# Minibinder design review: a Bacteroidota DinB superfamily protein

Target, a DinB superfamily protein from Bacteroidota (possibly one domain of it): MHPHLQKLFDTIEKQKQDLLRQIESHSSAQLQQSPPGKWSLGQVYAHLIASEQLSVQYLRKKYLGIETQPPTGIIEELKMLILVISQRLPFKFKAPKVVTDHTASFKSQEEIAQAWNQTRQELKEVLDGFQDHHLSKKVYKHPVAGKLNIQQALRFFREHLIHHTPQIKKLLKQK

Starting binder: LSAYVVREIVEIQLLKASGEISPEEAIDLAESLANDPDLSPEDRSDFSAFAIILKIDLANGEDDDDEDDEYLYYFFYNYYQ

In silico complex, binder last:
Amino acid sequence: MHPHLQKLFDTIEKQKQDLLRQIESHSSAQLQQSPPGKWSLGQVYAHLIASEQLSVQYLRKKYLGIETQPPTGIIEELKMLILVISQRLPFKFKAPKVVTDHTASFKSQEEIAQAWNQTRQELKEVLDGFQDHHLSKKVYKHPVAGKLNIQQALRFFREHLIHHTPQIKKLLKQK
Amino acid sequence: LSAYVVREIVEIQLLKASGEISPEEAIDLAESLANDPDLSPEDRSDFSAFAIILKIDLANGEDDDDEDDEYLYYFFYNYYQ
């Protein structure tokens, strides 16, 4: 893997391991417990995994055309800054209906870990294909940030985990 | 860069991405905010810069994409639950 991608990948791997450790002793009933009108722990973890799985599938397709893609510039950096700030503020936006059909059903921490580790192995395989001249090329479309490069995409993976961390911490305090 | 400006920029981009407004309508909204006398000079300046970015995106074909179905998955992936 390219060293700049390896550093970003190692960061999100550490975040994954920390999040998996936090539910290590949770039962199926605890993972499925849902506060009124809110997601359960199992649903939040399934959302994180589904988001990364869909992104890996998207990246595989976009990589096939990467050689002809233009580079990102300062406009994409500014839009990425806006996206990062928005992920750390308490904004809520309507989600598209079509995505709710991809939520996995997990019964245990072991199933969550297996699914997430599989998705991350697939991500690693995609990242192994990126060379120096690919790093600045547009490869990842975000509705707010526009067409991002692979490094910006991995920074977004990191920020998405950070965005959901307060939600997870609140759910971990419930009995 | 105020939380209000960030909120409006994200909202406009999401509306454009979903197809609820056109790229031209997004520019018009940003320009309306850039000229809103009820906003601070700093907020107006930020929306003026945003309108310029939207015009550059439109001119560069950044809004032209045949990947609408992947776009829907991409949209959810990036914005929530």
């Amino acid at each position: 893997m390219h060293p700049h991608l390896q550093k970003l990948f190692d960061t999100i791997e550490k975040q994954k391991q920390d999040l998996l450790r936090q539910i290590e002793s949770h039962s199926s009933a605890q993972l499925q417990q849902s506060p009124p009108g809110k997601w359960s722990l199992g649903q939040v973890y399934a959302h994180l995994i589904a988001s990364e799985q869909l992104s890996v599938q998207y990246l595989r397709k976009k990589y096939l055309g990467i050689e002809t893609q233009p580079p990102t510039g300062i406009i994409e950096e500014l839009k990425m800054l806006i996206l990062v700030i928005s992920q750390r503020l308490p904004f809520k936006f309507k989600a598209p209906k079509v995505v709710t059909d991809h939520t996995a059903s997990f019964k245990s921490q072991e199933e969550i870990a297996q699914a997430w580790n599989q998705t991350r192995q697939e991500l690693k395989e995609v990242l192994d294909g990126f060379q120096d001249h690919h790093l600045s090329k547009k490869v990842y479309k975000h509705p707010v940030a526009g067409k991002l490069n692979i490094q910006q995409a991995l920074r977004f993976f990191r920020e998405h985990l950070i965005h959901h961390t307060p939600q997870i911490k609140k759910l971990l305090k419930q009995k | 860069l105020s939380a209000y400006v960030v909120r409006e920029i994200v909202e406009i981009q999401l509306l454009k991405a979903s197809g609820e407004i056109s790229p031209e309508e997004a520019i018009d909204l940003a320009e309306s905010l850039a000229n809103d006398p009820d906003l601070s000079p700093e907020d107006r300046s930020d929306f003026s810069a945003f309108a310029i970015i939207l015009k550059i995106d439109l001119a560069n074909g950044e809004d032209d994409d045949d990947e609408d179905d992947e776009y829907l998955y991409y949209f959810f992936y990036n914005y929530y639950q």

All structures here are computed, and each mutation's effect is inferred from the predicted interface rather than measured.

## The target's Phe93 and Pro143 loops

In a word, the prediction for p.Val10Leu/p.Phe76Val/p.Tyr77Trp is worse, and by far. Leu10 adds target Phe91 to valine's partners, Phe93 and Val144. Positions 76 and 77, previously unengaged, now reach the target: Val76 at Pro143, Trp77 at Phe93, Ala95 and Pro96. Binder Leu1 leaves target Ile82, but the contacts hardly explain so large a loss.

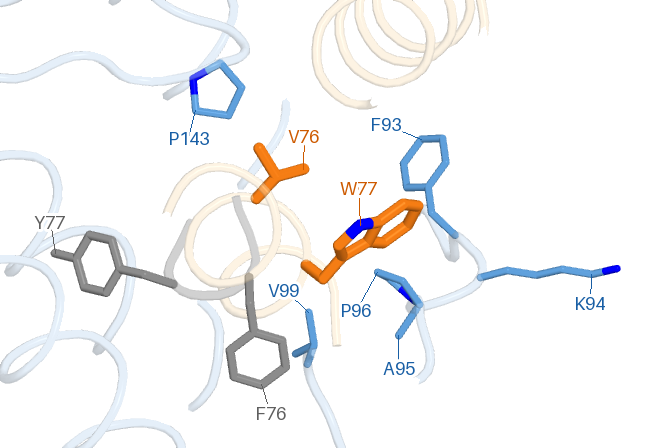
p.Tyr77Trp and p.Phe76Val near target Phe93, Pro96 and Pro143, with the old binder laid onto the new pose (old side chains gray, new orange, target residues blue). Only one of the repeated predictions is pictured each time, with dashes for its possible hydrogen bonds; the discussion ignores those that don't recur across predictions.

The p.Ile9Pro/p.Leu14Ile mutant is predicted to bind far less tightly than the template, still the starting binder, and cannot be placed reliably. In the template, Ile9 rests on target Ile82, and Leu14 on Phe93, Pro143 and Val144. Proline probably disrupts helix 1, though the branched isoleucine may contribute.

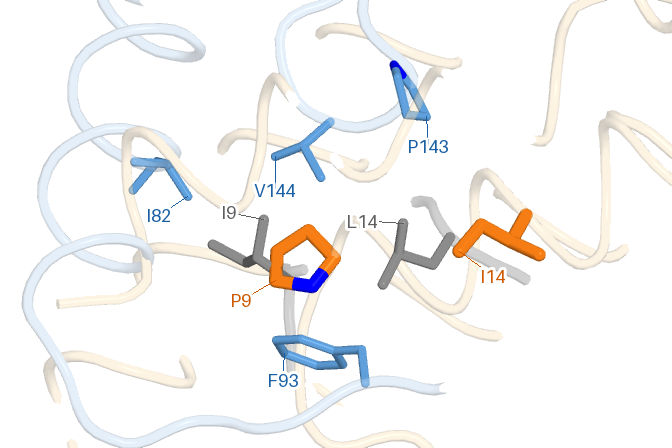
p.Leu14Ile and p.Ile9Pro laid onto the earlier pose, beside target Ile82, Phe93, Pro143 and Val144.

## Helix 4 and the target's histidines

p.Asn78Gln/p.Tyr80Phe: a better predicted binder, and the new template. Asn78 only grazed target Gln87; in a shifted pose, Gln78 meets Phe156 and His160 and hydrogen-bonds to His163 through its backbone. Phe80 gives up tyrosine's bond to target Gln87 and lies along Phe93 to Pro96, a largely nonpolar stretch that plausibly suits a plain ring.

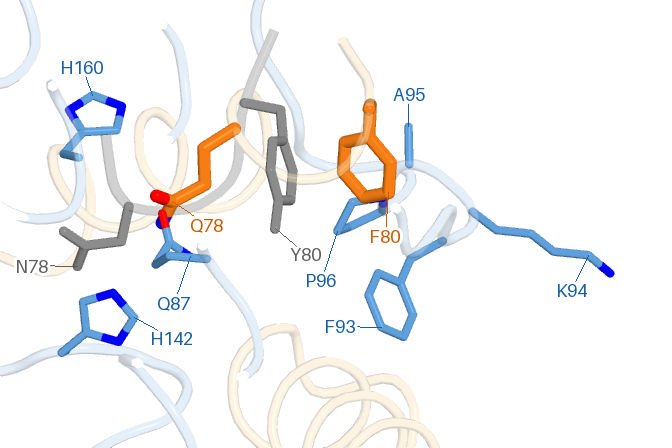
p.Asn78Gln and p.Tyr80Phe near target Gln87, Phe93 and His160, with the old binder laid onto the new pose.

The predicted call for p.Tyr73Gln/p.Phe76Leu/p.Tyr79Ser is a gain, so it becomes the template. The pose moves again. Position 73 trades target Val98 for a hydrogen bond to the Lys141 backbone, while position 76 keeps Pro143 and swaps Pro96 and Val99 for His142 and Phe156. Tyr79 bonded to target Ser86 and Gln87; Ser79 bonds to His160 and, by its backbone, His163. Shedding bulky rings may let helix 4 seat better, but the credit is shared.

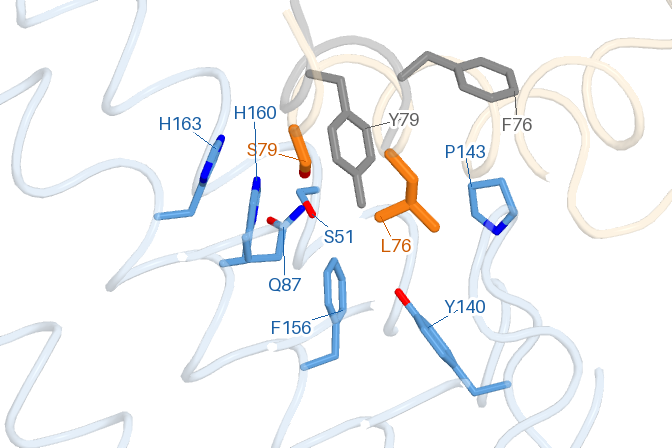
p.Tyr79Ser and p.Phe76Leu among target Gln87, Pro143, Phe156, His160 and His163.

For p.Leu14Phe/p.Asp66Ser/p.Leu76His, the one-word forecast is worse. As the pose shifts, Phe14 exchanges target Ala95 for Pro143, and Ser66 loses aspartate's links to Tyr58 and Lys62. His76 leaves target His142, Pro143 and Phe156 for Pro96, suggesting that a polar ring is a poor substitute for leucine.

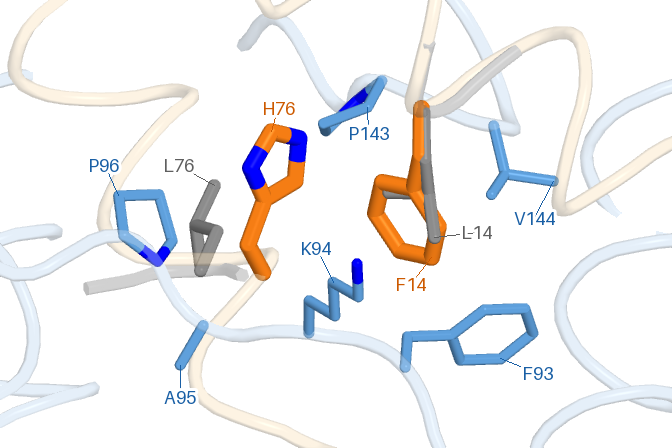
p.Leu76His and p.Leu14Phe near target Phe93, Pro96 and Pro143, with the old binder laid onto the new pose.

## The Leu54 patch and the binder's periphery

The p.Asp65Asn/p.Tyr71Arg/p.Phe75Lys mutant is predicted to bind more tightly and takes over as template. Asn65 hydrogen-bonds to target Lys141, where Asp65 had no lasting partner. Arg71 only brushes target Leu54, which tyrosine rested on, while Lys75 keeps phenylalanine's contacts with Ala50 and Leu54. The backbones of binder Glu62 and Asp64 also bond to target Lys141, so a better anchored loop may explain the gain.

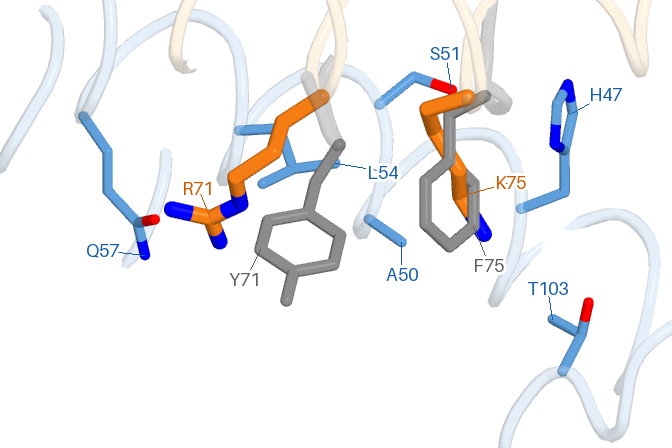
p.Phe75Lys and p.Tyr71Arg beside target Ala50, Leu54 and Gln57.

p.Lys75Phe/p.Ser79Asn/p.Phe80Tyr: essentially no change in predicted binding, so the template stays. Phe75 adds target His47 and Ser51, and Tyr80 bonds to Ser86 and Gln87. Asn79 keeps the bonds to target His160 and His163 but loses those the template's serine makes to His47 and His164. Gains and losses may cancel.

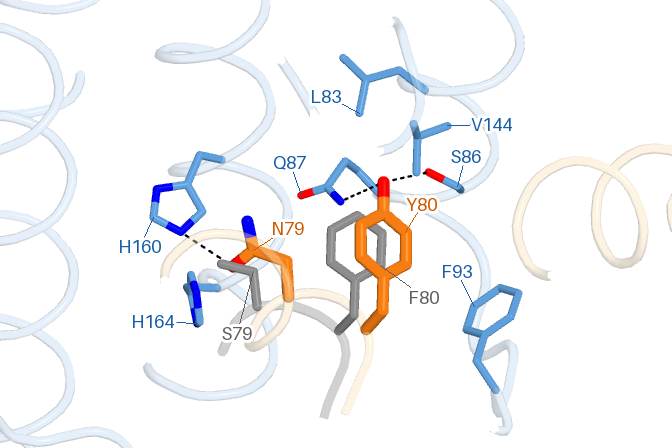
p.Phe80Tyr and p.Ser79Asn near target Ser86, Gln87, His160 and His164.

The computed call for p.Ser32Ala/p.Glu42Ser is no real change. Neither position, in helices 2 and 3, holds a contact with the target before or after.

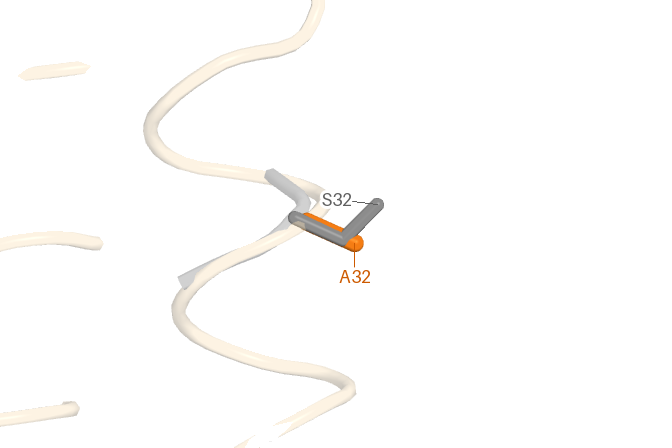
p.Ser32Ala, with no target residue close enough to draw.

Summed up, p.Asp66Tyr/p.Leu76Phe is predicted to be far worse. Tyr66 abandons the salt bridge to target Lys62 for contacts with Lys141 and Pro143. Phe76 moves from target Pro143 and Phe156 to the surface around His47 and Leu54, and binder Arg7 loses Lys92 and Phe93. The larger ring may force this shift, although the missing salt bridge could matter too.

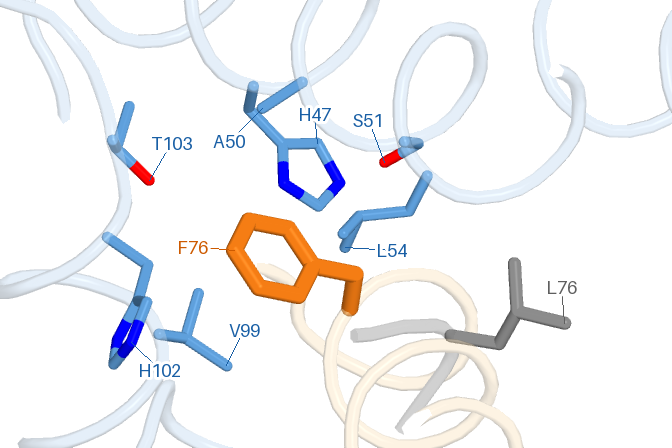
p.Leu76Phe beside target His47, Ala50, Leu54 and Val99.

## Helix 1 and its surroundings

The p.Arg7Glu/p.Leu14Asp/p.Asp66Leu mutant is expected to bind far less tightly, and its placement is uncertain. In the template, Arg7 lies on target Phe91 and Phe93 and bonds to the Lys92 backbone, Leu14 touches Phe93, Ala95, Pro96 and Val144, and Asp66 pairs with Lys62. Acids against those nonpolar surfaces are probably costly, as is removing the charge pair.

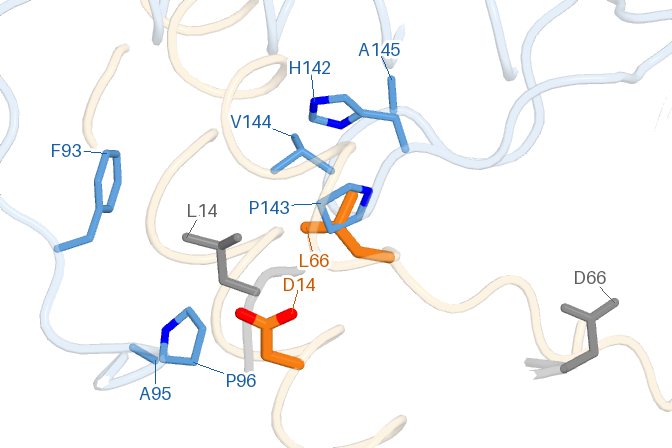
p.Leu14Asp and p.Asp66Leu laid onto the earlier pose, near target Phe93, Pro96 and Val144.

p.Leu14Pro/p.Lys75Arg: a much worse predicted binder. Pro14 touches only target Pro143 and Val144, and Arg75 keeps Leu54 but not Ala50. Binder Ala3, Arg7 and Glu11 also lose contacts along the target's Phe93 loop, consistent with proline distorting helix 1.

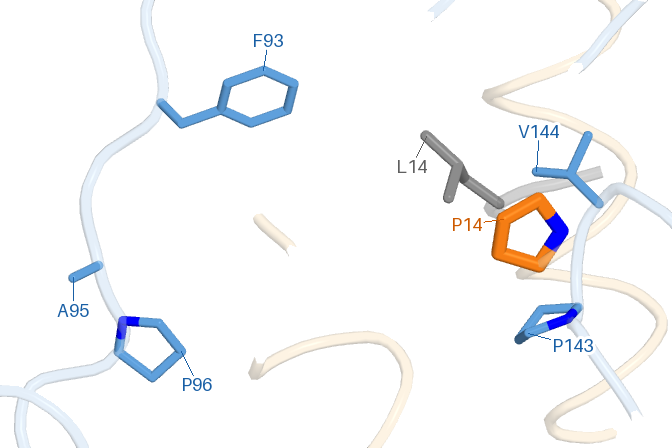
p.Leu14Pro beside target Phe93, Ala95, Pro96, Pro143 and Val144.

For p.Ala3Phe/p.Tyr74Leu/p.Lys75Val, the predicted verdict is little change. Phe3 adds target Leu89 to Phe91, Leu74 keeps tyrosine's contact with Val98, and Val75 adds Ser51 to Ala50 and Leu54. These positions seem tolerant, and the template stands.

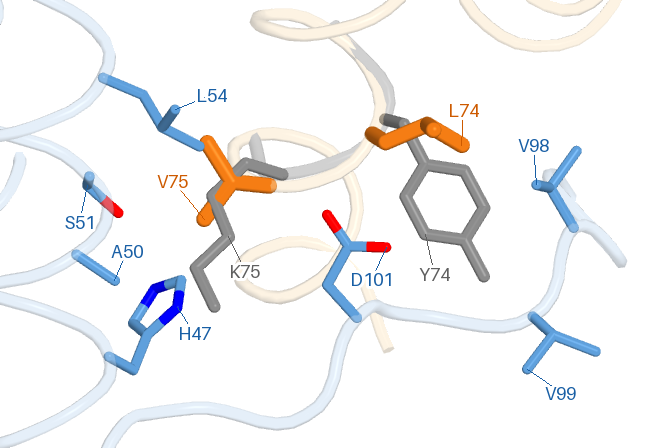
p.Lys75Val and p.Tyr74Leu near target Ala50, Ser51, Leu54 and Val98.

One word covers the prediction for p.Glu24Gln/p.Glu42Ser: neutral. Neither binder site engages the target in either form, so these charges appear dispensable.

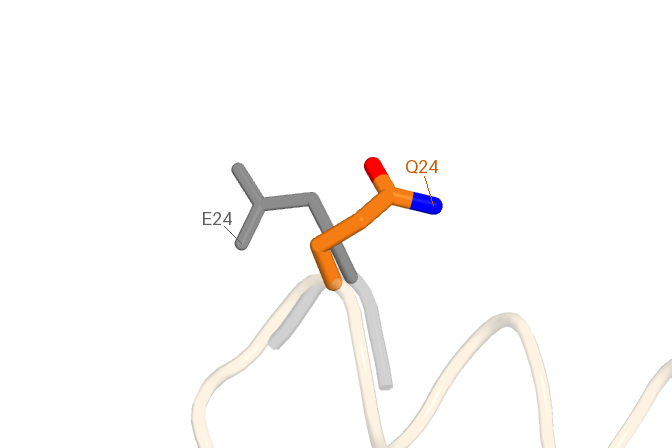
p.Glu24Gln, with no target residue within drawing range.

The p.Leu14Arg/p.Glu20Tyr/p.Gln73His mutant is modelled as binding far less tightly. Arg14 keeps target Phe93 and bonds to the Lys94 backbone, but loses Ala95, Pro96 and Val144. Tyr20 drops glutamate's glancing contacts, while His73 adds target Lys141 and His142 to Pro143. Binder Glu11 loses its bonds to the target backbone, so a charge at position 14 may be unseating helix 1.

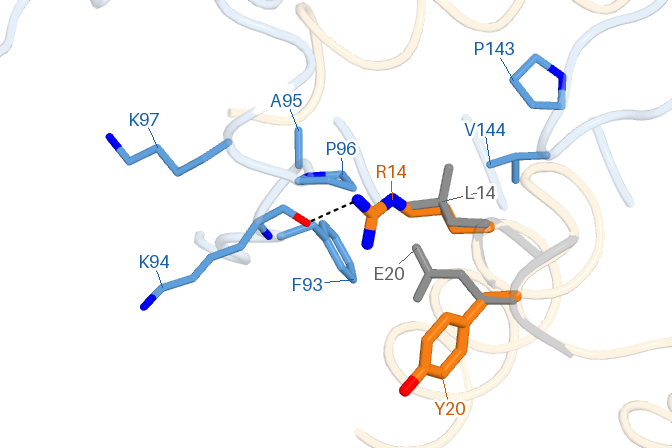
p.Leu14Arg and p.Glu20Tyr near target Phe93, Lys94, Pro96 and Val144.

## Charged contacts and the binder's C-terminus

p.Asp69Trp/p.Ser79His/p.Phe80Tyr: a worse predicted binder. Trp69 lies against target Tyr58, Lys141 and Pro143 but forfeits aspartate's hydrogen bond to Tyr58 and salt bridge to Lys62. His79 gains target Gln87 and loses serine's side-chain bonds to the histidines. Tyr80 again bonds to target Ser86 and Gln87; it was tolerated earlier, so the other mutations are likelier causes.

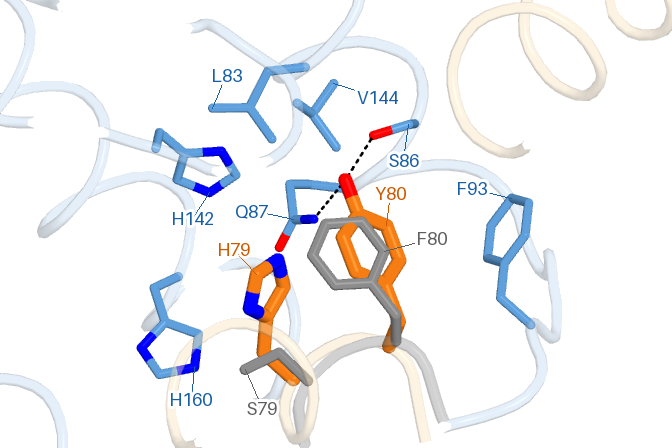
p.Ser79His and p.Phe80Tyr among target Ser86, Gln87, Phe93 and His160.

The predicted call for p.Arg7Asp/p.Ile53Val/p.Arg71Gly is a large loss. Asp7 only skims target Leu89 and Lys92, losing arginine's hold on Phe91 and Phe93. Val53 scarcely reaches isoleucine's partner, target Ile75, and Gly71 loses an already faint contact. The pose shifts and binder Val6 and Val10 leave the same target rings, suggesting that Arg7 helps position helix 1.

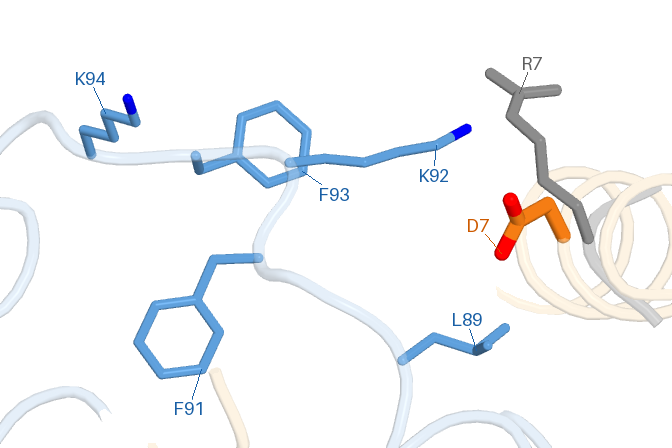
p.Arg7Asp beside target Leu89, Phe91, Lys92 and Phe93.

In short, p.Ala17Pro/p.Ile53Ala/p.Glu62Met is predicted to be far worse, with no dependable binding geometry. In the template, Ala17 touches target Pro143, Ile53 touches Ile75, and Glu62 pairs with Lys138 while sitting near the like-charged Glu76. Any relief of that repulsion is presumably outweighed by a helix proline, lost bulk or the missing salt bridge.

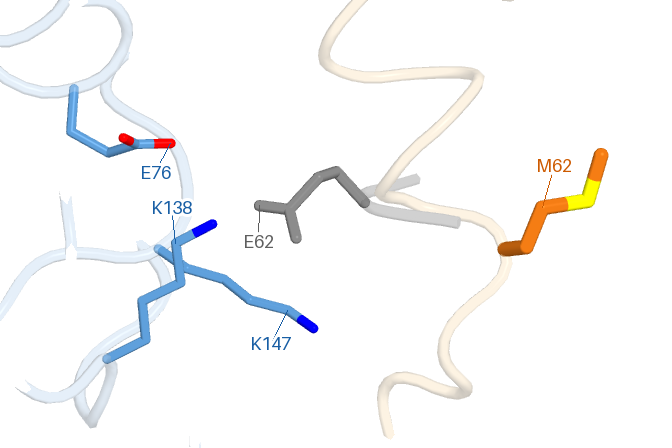
p.Glu62Met laid onto the earlier pose, near target Glu76, Lys138 and Lys147.

The p.Leu14Met/p.Asp69Leu/p.Gln81Met mutant is predicted to bind far less tightly. In a shifted pose, Met14 retains only target Val144. Leu69 touches target Gln57 and Tyr58 without aspartate's polar links, and Met81 trades a bond to the Pro96 backbone for contact with Trp39 and Ala95. Nonpolar contact apparently fails to replace those interactions.

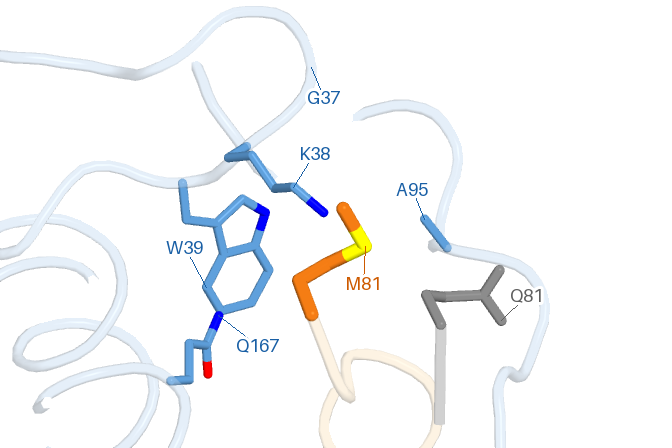
p.Gln81Met near target Trp39 and Ala95, with the old binder laid onto the new pose.

## What this target wants

The best design carries p.Asp65Asn/p.Tyr71Arg/p.Tyr73Gln/p.Phe75Lys/p.Phe76Leu/p.Asn78Gln/p.Tyr79Ser/p.Tyr80Phe. Its interface is confidently modelled, and it is predicted to bind far better than the start.

Final binder: LSAYVVREIVEIQLLKASGEISPEEAIDLAESLANDPDLSPEDRSDFSAFAIILKIDLANGEDDNDEDDERLQYKLYQSFQ

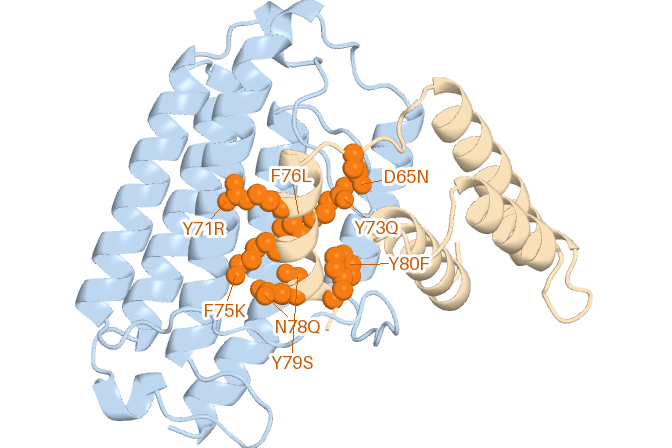
The final complex, target pale blue and binder pale orange, with side chains that differ from the start as orange spheres.

Mutations came in groups, so preferences at single positions are inferences. The predictions favor an unbroken helix 1, with nonpolar binder Val6, Ile9, Val10 and Leu14 covering target Ile82, Phe91, Phe93 and Val144, and the long Arg7 lying on the aromatic rings. Every mutant replacing Leu14 scores lower, even with another hydrophobe.

On helix 4, they favor leucine at 76 against target Pro143 and Phe156, a small hydrogen-bonding residue at 79 among His47, His160 and His164, and an aromatic ring at 80 against Phe93. Binder Gln78 adds bonds to target His47 and Asp101. Nearby, the models favor keeping binder Asp66 and Asp69 paired with target Lys62, Asn65 bonded to Lys141, and Ile53 against Ile75.

Binder positions 3, 74 and 75 appear to have latitude, and 24, 32 and 42 seem to matter little. The predictions argue against proline in helix 1, acids at 7, any charge at 14, rings at 76 or 79, and exchanging the acids at 66 and 69 for hydrophobic bulk.